A tyrosine on one of the target's helices stands out at this binding site, beside a loop bearing two phenylalanines and with arginines nearby. The target is the ATPase subunit of an ABC-type Fe3+/spermidine/putrescine transporter from Treponema, or possibly one domain of it.

Target sequence: MKYFEAEHIYKKFPDMTVDLSMAAEKGTFTTILGPSGSGKSTALRIIAGLEKNESNTRIYLNGKKISDLPCSQRNCGMVFQNSALFMNLNVQQNIEYGLINRRIKKAERNIMTKTWLEKFGMSGFEKRKCTTLSGGEMQRIALIRTLIVKPDLILLDEPMSALDAPLRKKLASEIHTLQKKENLTIIMVTHDIEEAKNISDNIILIKHGKAAWEGSSTDFSEKLFESC

Starting minibinder, 84 residues: MTEKEFFKLQKEQIEFFKFTFGHTDFGPFSHSILHKIIEALKKGDLEKAKKLFKEFKKKNKKDEAAKLFVKDFYQQVKQLKQNQ

Modelled complex:
């Protein structure tokens, strides 16, 4: 059994049915690539436990069935498209937010926050108000907030889509470098072909709620996106 | 920030909170205060959302993460009104 397996990620809409099965090896970057309305975000949200799955949906992570668990018990991390930072908390308060309930002392949380900020070239940001951050800085902080709790699987919901092209490339490069360095297991959804090709180990092309193609990113042809 | 952008951000912040600290994602969603807040925000009903956040605070008054979340929401509401 692979590190991550999902069978029958299913949701019926009036004009489309999402029905996706997929797997991922530990330490790999998998991208679900598809146009708007293809069901890619619905699939990610079902994996996360933010969208209700059907009774015959089966999802396994690290040898454990997670499909019947609340999202908070799946040991997944999620980065939302609009960062979802608490705008009136400072950077440190956002980053350490998930640690509050883990009985980690303040001094230890401070050290963990400092270490992660250094990894992203943001040393000294701890007391910065989130309202003063650029969109790229906010997404980096959202990513740090997710990673600091050490999840088994990281879910990225169009993490660069709100950024202009130079910032998208910069953030994508940083995520790619971090994924390799930390041996992270990531599932990302995007509509951007270049992001998928440049950052991923594997691509799953989704059209009309179903896998149209699946394979290594090096085998992906842009014609596959256009042909259907 | 427009009201539309504000509602989208609040939905994602609520989902992040549920993702981090929620214990019953698939229980009676119709009875979950956080689910009801998301539904009110989808309809653009800020006053109902504010009332439901008060109820959430009251039921979770010993939960430090919940207190910070509610405080942040109300500060954002003030900032939205200042920009109107």
């Amino acid at each position: 059994m692979k590190y991550f397996e999902a069978e029958h990620i299913y949701k019926k809409f009036p004009d489309m049915t999402v029905d996706l099965s997929m797997a991922a090896e530990k330490g790999t970057f998998t991208t679900i690539l598809g146009p708007s309305g293809s069901g890619k975000s619905t699939a990610l949200r079902i994996i996360a436990g933010l969208e209700k799955n059907e009774s015959n949906t089966r999802i396994y992570l690290n040898g454990k069935k997670i499909s019947d668990l609340p999202c908070s018990q799946r040991n997944c991390g999620m980065v939302f498209q609009n960062s979802a930072l608490f705008m009136n908390l400072n950077v440190q308060q956002n980053i350490e937010y998930g640690l509050i309930n883990r009985r980690i002392k303040k001094a230890e949380r401070n050290i963990m926050t400092k270490t992660w900020l250094e990894k992203f070239g943001m040393s000294g940001f701890e007391k910065r108000k989130c309202t003063t951050l650029s969109g790229g800085e906010m997404q980096r902080i959202a990513l740090i907030r997710t990673l600091i709790v050490k999840p088994d699987l990281i879910l990225l919901d169009e993490p660069m889509s709100a950024l202009d092209a130079p910032l998208r490339k910069k953030l994508a490069s940083e995520i790619h470098t971090l994924q390799k360095k930390e041996n992270l297991t990531i599932i990302m959804v995007t509509h951007d072909i270049e992001e998928a090709k440049n950052i991923s180990d594997n691509i799953i092309l989704i059209k009309h709620g179903k896998a149209a193609w699946e394979g290594s990113s090096t085998d992906f042809s842009e014609k596959l996106f256009e042909s259907c | 920030m427009t009201e539309k952008e504000f509602f989208k951000l609040q939905k994602e912040q609520i989902e992040f909170f549920k993702f981090t600290f929620g214990h019953t994602d698939f229980g009676p969603f119709s009875h979950s205060i956080l689910h009801k807040i998301i539904e009110a925000l989808k309809k653009g009903d800020l006053e109902k959302a504010k009332k439901l956040f008060k109820e959430f605070k009251k039921k979770n008054k010993k939960d430090e993460a919940a207190k910070l979340f509610v405080k942040d929401f109300y500060q954002q509401v003030k900032q939205l009104k200042q920009n109107q």

All structures and outcomes here come from prediction rather than measurement. Mutations are always in the binder, which meets the target mainly through helix 1, the following loop and helix 4. Each mutant is made from, and compared with, the best design so far, called the baseline.

Problem: Is predicted binding to the target worse or better with F16->E + F21->Y?

Solution: Far worse. Binder F16 in helix 1 lies against target F80, F86, Y97 and R145. Glutamate gains a salt bridge to R145 and hydrogen bonds to Y97, but loses F86. In the binder's loop, Y21 keeps target N101 while giving up Y97 and G98. The new polar bonds may not repay the lost packing, though either mutation could be responsible.

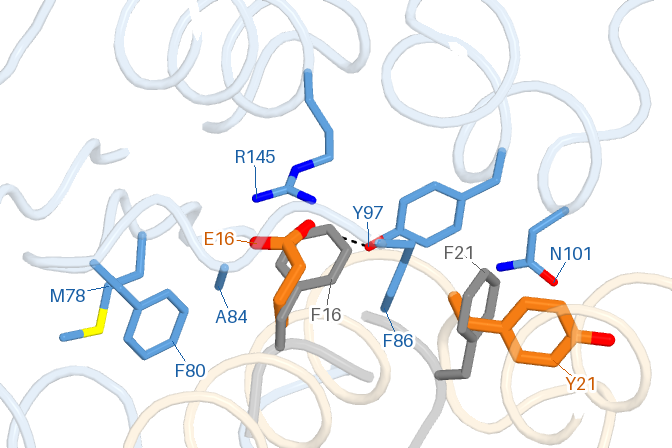
F16->E + F21->Y near target F80, F86, Y97, N101 and R145, with old side chains gray, new ones orange and target residues blue. Only one of the repeated predictions is pictured each time, with dashes for its possible hydrogen bonds; the text follows the consensus of the predictions, so the two can differ.

Problem: Would swapping the baseline for the H23->S mutant improve predicted binding?

Solution: No, it is a large setback. Binder H23, in the loop, only grazes target P70, and serine makes no lasting contact. So small a change in contacts does not explain the drop.

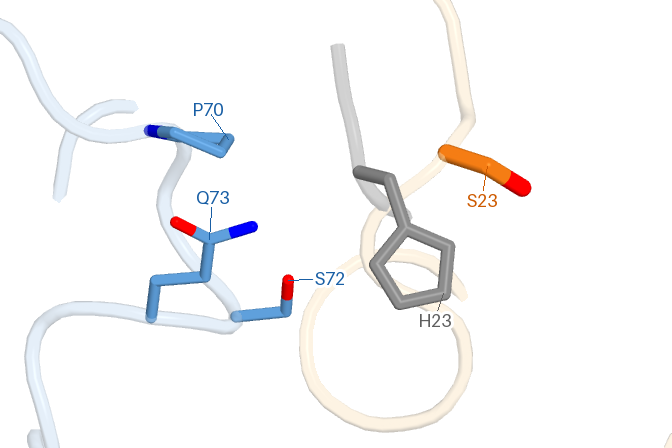
H23->S beside target P70, S72 and Q73.

Problem: Would the Q13->F + F26->Q + Q75->D mutant be expected to bind less well than the baseline?

Solution: Yes, far less well, and the model cannot place it reliably. In the baseline, binder Q13 in helix 1 rests on target A84 and F86 and hydrogen-bonds to the L85 backbone, which a phenylalanine side chain cannot do. Binder F26 touches target K52, and binder Q75 touches target N88. Any of these mutations could contribute.

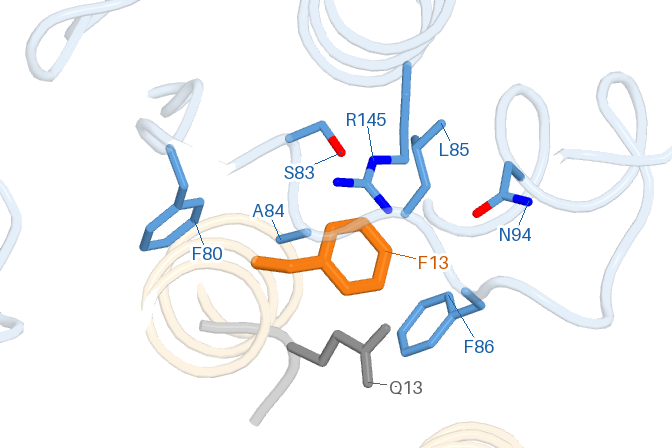
Q13->F, overlaid on the baseline's pose, near target A84, L85 and F86.

Problem: Would you expect F26->L + A65->Q to help this binder engage the target?

Solution: Yes, it should help, and this mutant becomes the baseline. Binder L26 in the loop lets go of target K52. In helix 4, glutamine preserves alanine's contacts with target Y97, reaches I100 and N101, and adds hydrogen bonds to N101 and the Y97 backbone. Binder H23 and D63 also pick up target R102 and N101, respectively. The longer polar side chain is a plausible cause, but it is not tested alone.

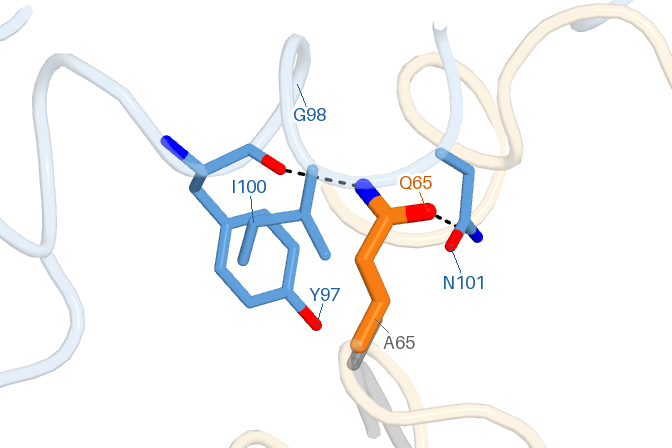
A65->Q with target Y97, G98, I100 and N101.

Problem: Is modelled binding worse or better with Q13->E + F16->M?

Solution: Much worse, with no dependable pose. Glutamate matches binder Q13 in size but cannot donate a hydrogen bond to the target's L85 backbone. Methionine replaces the ring that binder F16 sets against target F80, F86 and R145. The two effects cannot be separated.

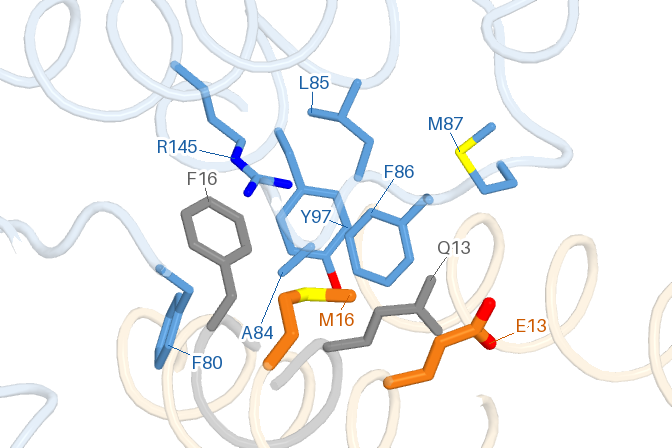
Q13->E + F16->M near target F80, A84, L85, F86 and R145.

Problem: Would trading the baseline for the E12->S mutant give us a better predicted binder?

Solution: Yes, an improvement, and it is carried forward. Binder E12 in helix 1 lies against target F80 and N82, hydrogen-bonding to both the side chain and backbone of N82. Serine keeps the F80 contact and the side-chain bond, while binder Q76 gains contact with target M87. This single mutation suggests that a small, neutral polar group suits the target's loop.

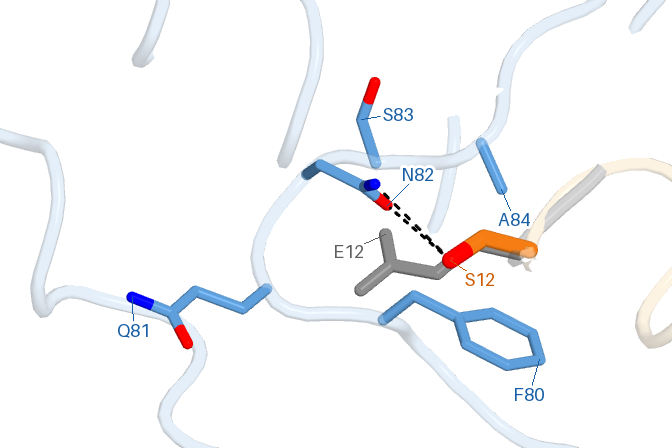
E12->S beside target F80, N82 and A84.

Problem: Would the H31->E mutant be predicted to bind less well than the baseline?

Solution: No, about as well, so the baseline stays. Binder H31 in helix 2 has no persistent target contact, and glutamate merely brushes target P70. The position probably lies too far out to matter much.

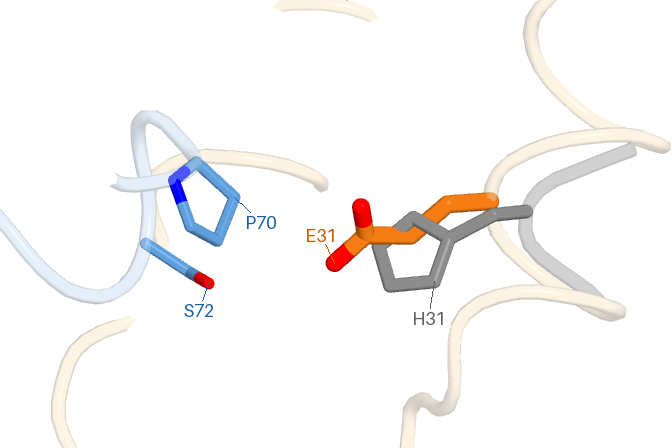
H31->E near target P70 and S72.

Problem: Would you expect F7->Y + G27->A + L68->G to help engagement?

Solution: No, it should hinder it severely, and no trustworthy pose emerges. Binder F7 in helix 1 and G27 in the loop make no regular target contact, whereas binder L68 leans on target Y97. Glycine removes that side chain and may loosen helix 4, though the other mutations could disturb the fold too.

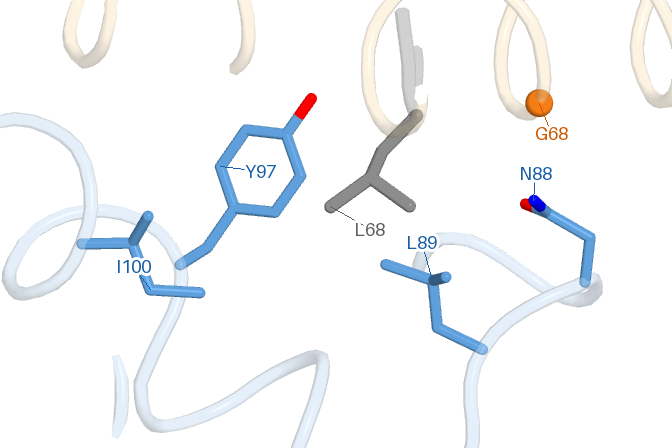
L68->G near target N88, L89, Y97 and I100.

Problem: Is computed binding worse or better with G22->A?

Solution: Neither; it is essentially unchanged, and the mutation is not kept. Binder G22 in the loop skims target S72, and alanine settles against it. The added methyl group apparently fits without offering much.

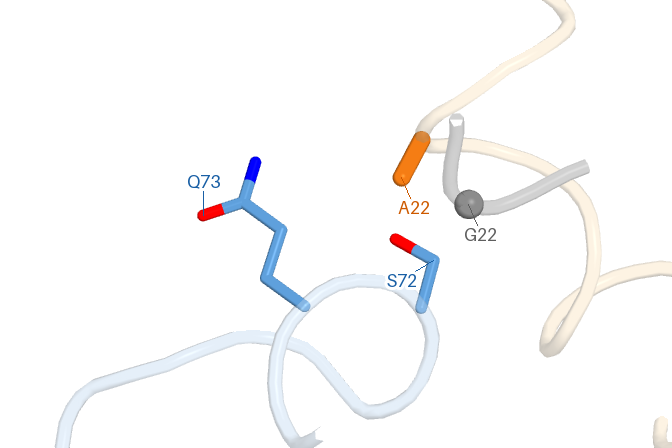
G22->A beside target S72 and Q73.

Problem: Would replacing the baseline with the Q13->V + F21->S mutant improve predicted binding?

Solution: No, it is a major setback, leaving the binder's placement uncertain. Valine cannot reproduce the hydrogen bond from binder Q13 to the target's L85 backbone, and it is less comfortable in a helix. Binder F21 only grazes target S72 in this baseline, so suspicion falls on position 13, without proof.

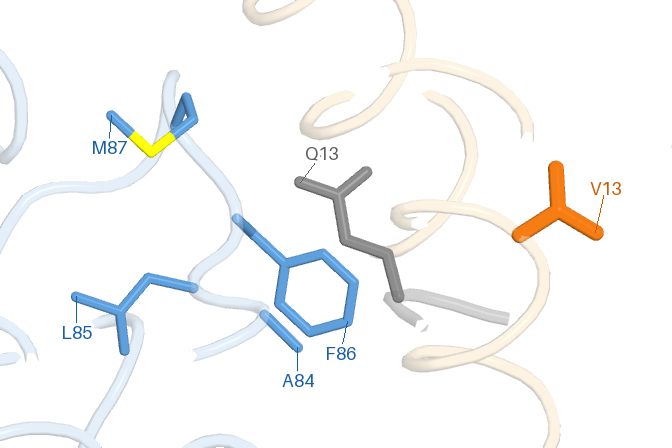
Q13->V, overlaid on the baseline's pose, near target A84, L85, F86 and M87.

Problem: Would the Q65->E + D72->Q mutant be expected to bind less well than the baseline?

Solution: Yes, much less well. Binder E65 loses the side-chain hydrogen bonds to target N101 and the Y97 backbone. Farther along helix 4, binder Q72 still touches target F86 and N88 but loses aspartate's bonds to the M87 and N88 backbone. Amides and carboxylates seem not to be interchangeable here: backbone carbonyls need a donor, while backbone NH groups welcome a carboxylate. Either loss may matter.

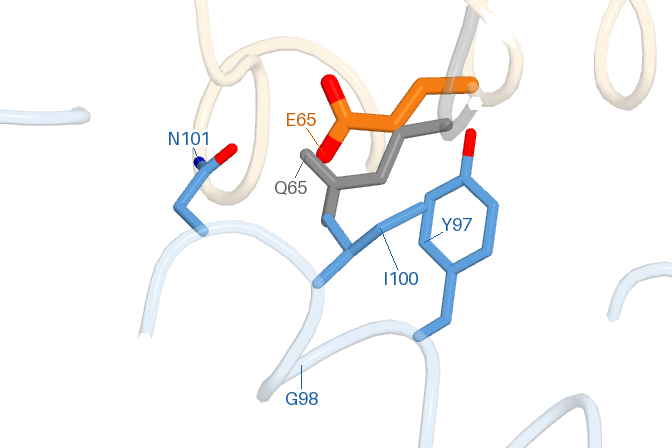
Q65->E with target Y97, G98, I100 and N101.

Problem: Would you expect K8->E + F19->L + H35->R to help the binder engage the target?

Solution: Yes, it should help, and all three mutations enter the baseline. In helix 1, binder K8 scarcely reaches target N82, whereas E8 hydrogen-bonds to it through its own backbone. Binder L19 keeps the hydrophobic contacts with target L50, C71 and M78 but drops A48 and C76. Binder position 35 in helix 2 stays off the interface. Binder E15, F16 and D25 gain packing against target R45, Y97 and P70, respectively. The smaller leucine may let helix 1 seat better, but no mutation can be credited alone.

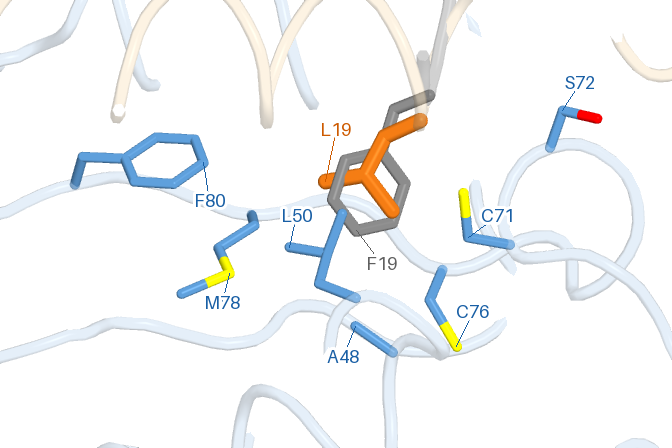
F19->L among target A48, L50, C71, C76 and M78.

Problem: Is predicted binding worse or better with K18->P + Q76->Y?

Solution: Worse. Binder P18 touches target C71 as lysine does, but proline may distort helix 1, and the packing just gained by binder E15, F16 and D25 disappears. In helix 4, binder Y76 gives up target M87 and hardly reaches N88. New contacts from binder L19 and T20 apparently do not compensate.

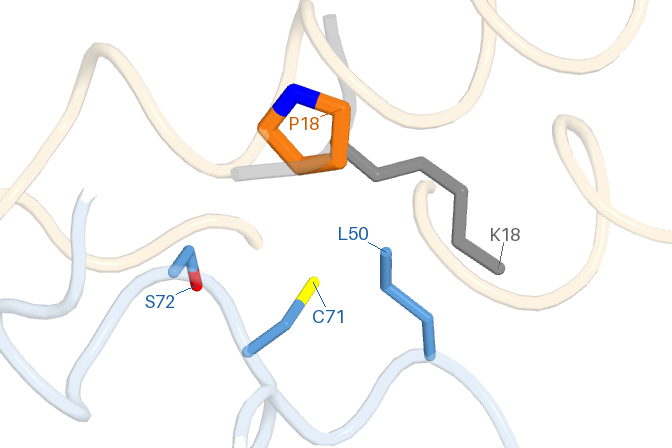
K18->P near target L50, C71 and S72.

Problem: Would swapping the present baseline for its H31->E mutant improve predicted binding?

Solution: No, it is a lateral change and is not adopted. Neither histidine nor glutamate at this helix 2 position holds a target contact, consistent with the earlier result.

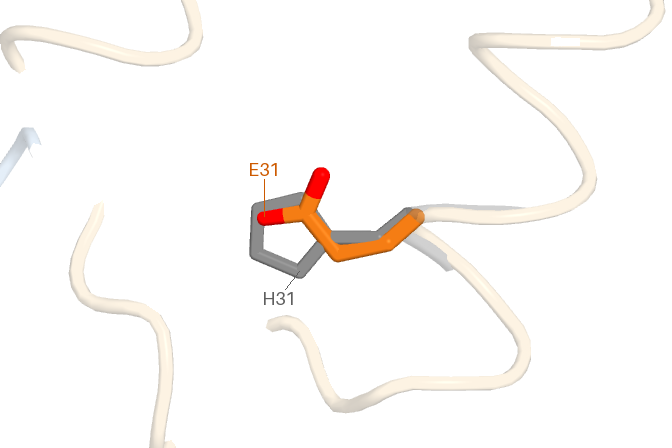
H31->E, with no target residue close enough to draw.

Problem: Would the S12->K + D25->P mutant be predicted to bind less well than the baseline?

Solution: Yes, far less well. Binder K12 still touches target F80, but loses serine's hydrogen bond to N82 and brings a positive charge near target R45. Binder E15 stops packing against that arginine. In the loop, binder P25 loses target P70. Charge repulsion is a reasonable suspect, although proline may also reshape the loop.

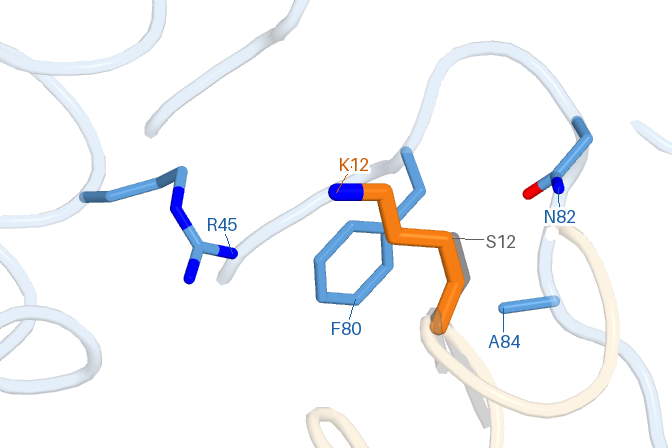
S12->K near target R45, F80, N82 and A84.

Problem: Would you expect F16->I + F21->T to help this binder engage the target?

Solution: No, predicted engagement seems about the same, and the baseline stands. Binder I16 meets target F80, F86, Y97 and R145 just as phenylalanine does, while binder position 21 remains at the fringe near target S72. An aromatic ring therefore seems unnecessary at 16. The earlier methionine mutant also carries Q13->E, so it does not rule out aliphatic side chains.

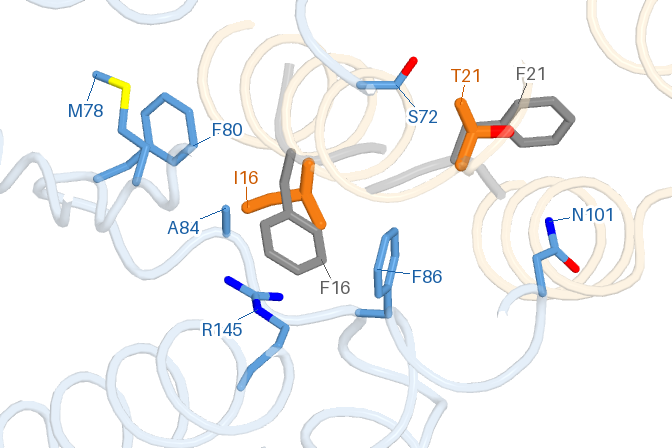
F16->I + F21->T near target S72, F80, F86, N101 and R145.

Problem: Is modelled binding worse or better with L9->F + H31->E + L68->G?

Solution: Far worse. Binder F9 in helix 1 presses on target N82, A84 and M87, which leucine only brushes, and binder E31 stays clear of the target. Binder G68 loses target Y97, as does binder F16. Since H31->E alone changes little and both mutants containing L68->G fall sharply, glycine is the leading suspect, though F9 may contribute.

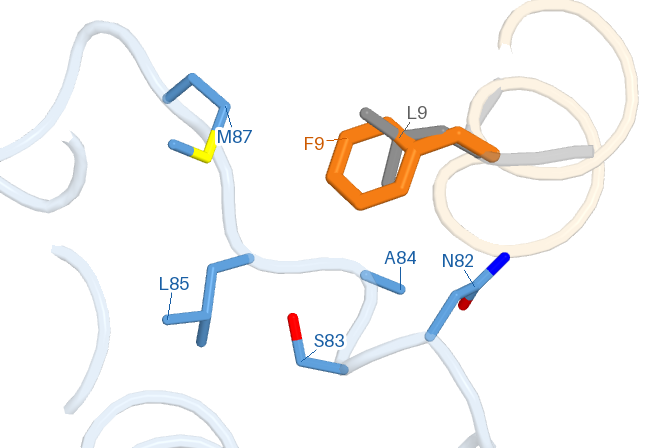
L9->F beside target N82, A84 and M87.

The best design carries K8->E + E12->S + F19->L + F26->L + H35->R + A65->Q. It is predicted to bind far better than the start, with a confidently modelled interface.

Final sequence: MTEKEFFELQKSQIEFFKLTFGHTDLGPFSHSILRKIIEALKKGDLEKAKKLFKEFKKKNKKDEQAKLFVKDFYQQVKQLKQNQ

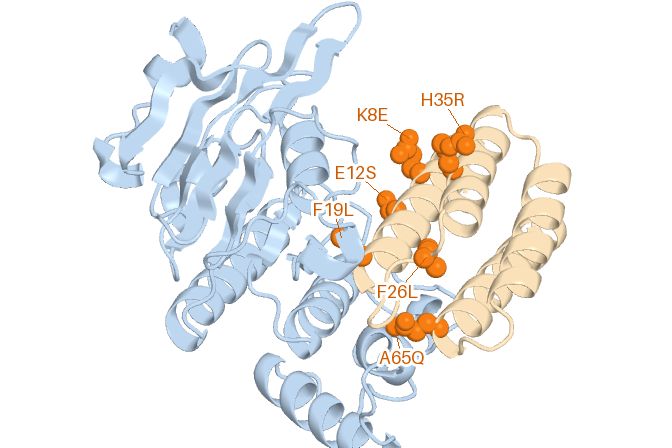
The whole final complex, with the target pale blue, the binder pale orange and side chains that differ from the start as orange spheres.

For this target, the predictions favor hydrophobic packing bordered by well-matched polar groups. Binder position 16 suits phenylalanine or isoleucine against target F80, F86, Y97 and R145, and leucine at 19 fits target L50, C71 and M78. Binder F17 and L68 cover target Y97, while F69 covers target F86.

Around that core, the favored binder has a small serine at 12 for target N82, glutamine at 13 for the L85 backbone, and glutamate at 15 for a salt bridge to R45. Helix 4 offers glutamine at 65 to target Y97 and N101, and aspartate at 72 to the M87 and N88 backbone. Histidine at 23 is worth keeping for reasons that remain unclear, while binder positions 22 and 31 tolerate the changes tried.

The predictions discourage replacing binder Q13, placing a carboxylate at 16 or 65, lysine at 12, proline at 18 or 25, and glycine at 68. These warnings all come from combined mutations, so each is less certain than the single-mutation evidence for S12 and H23.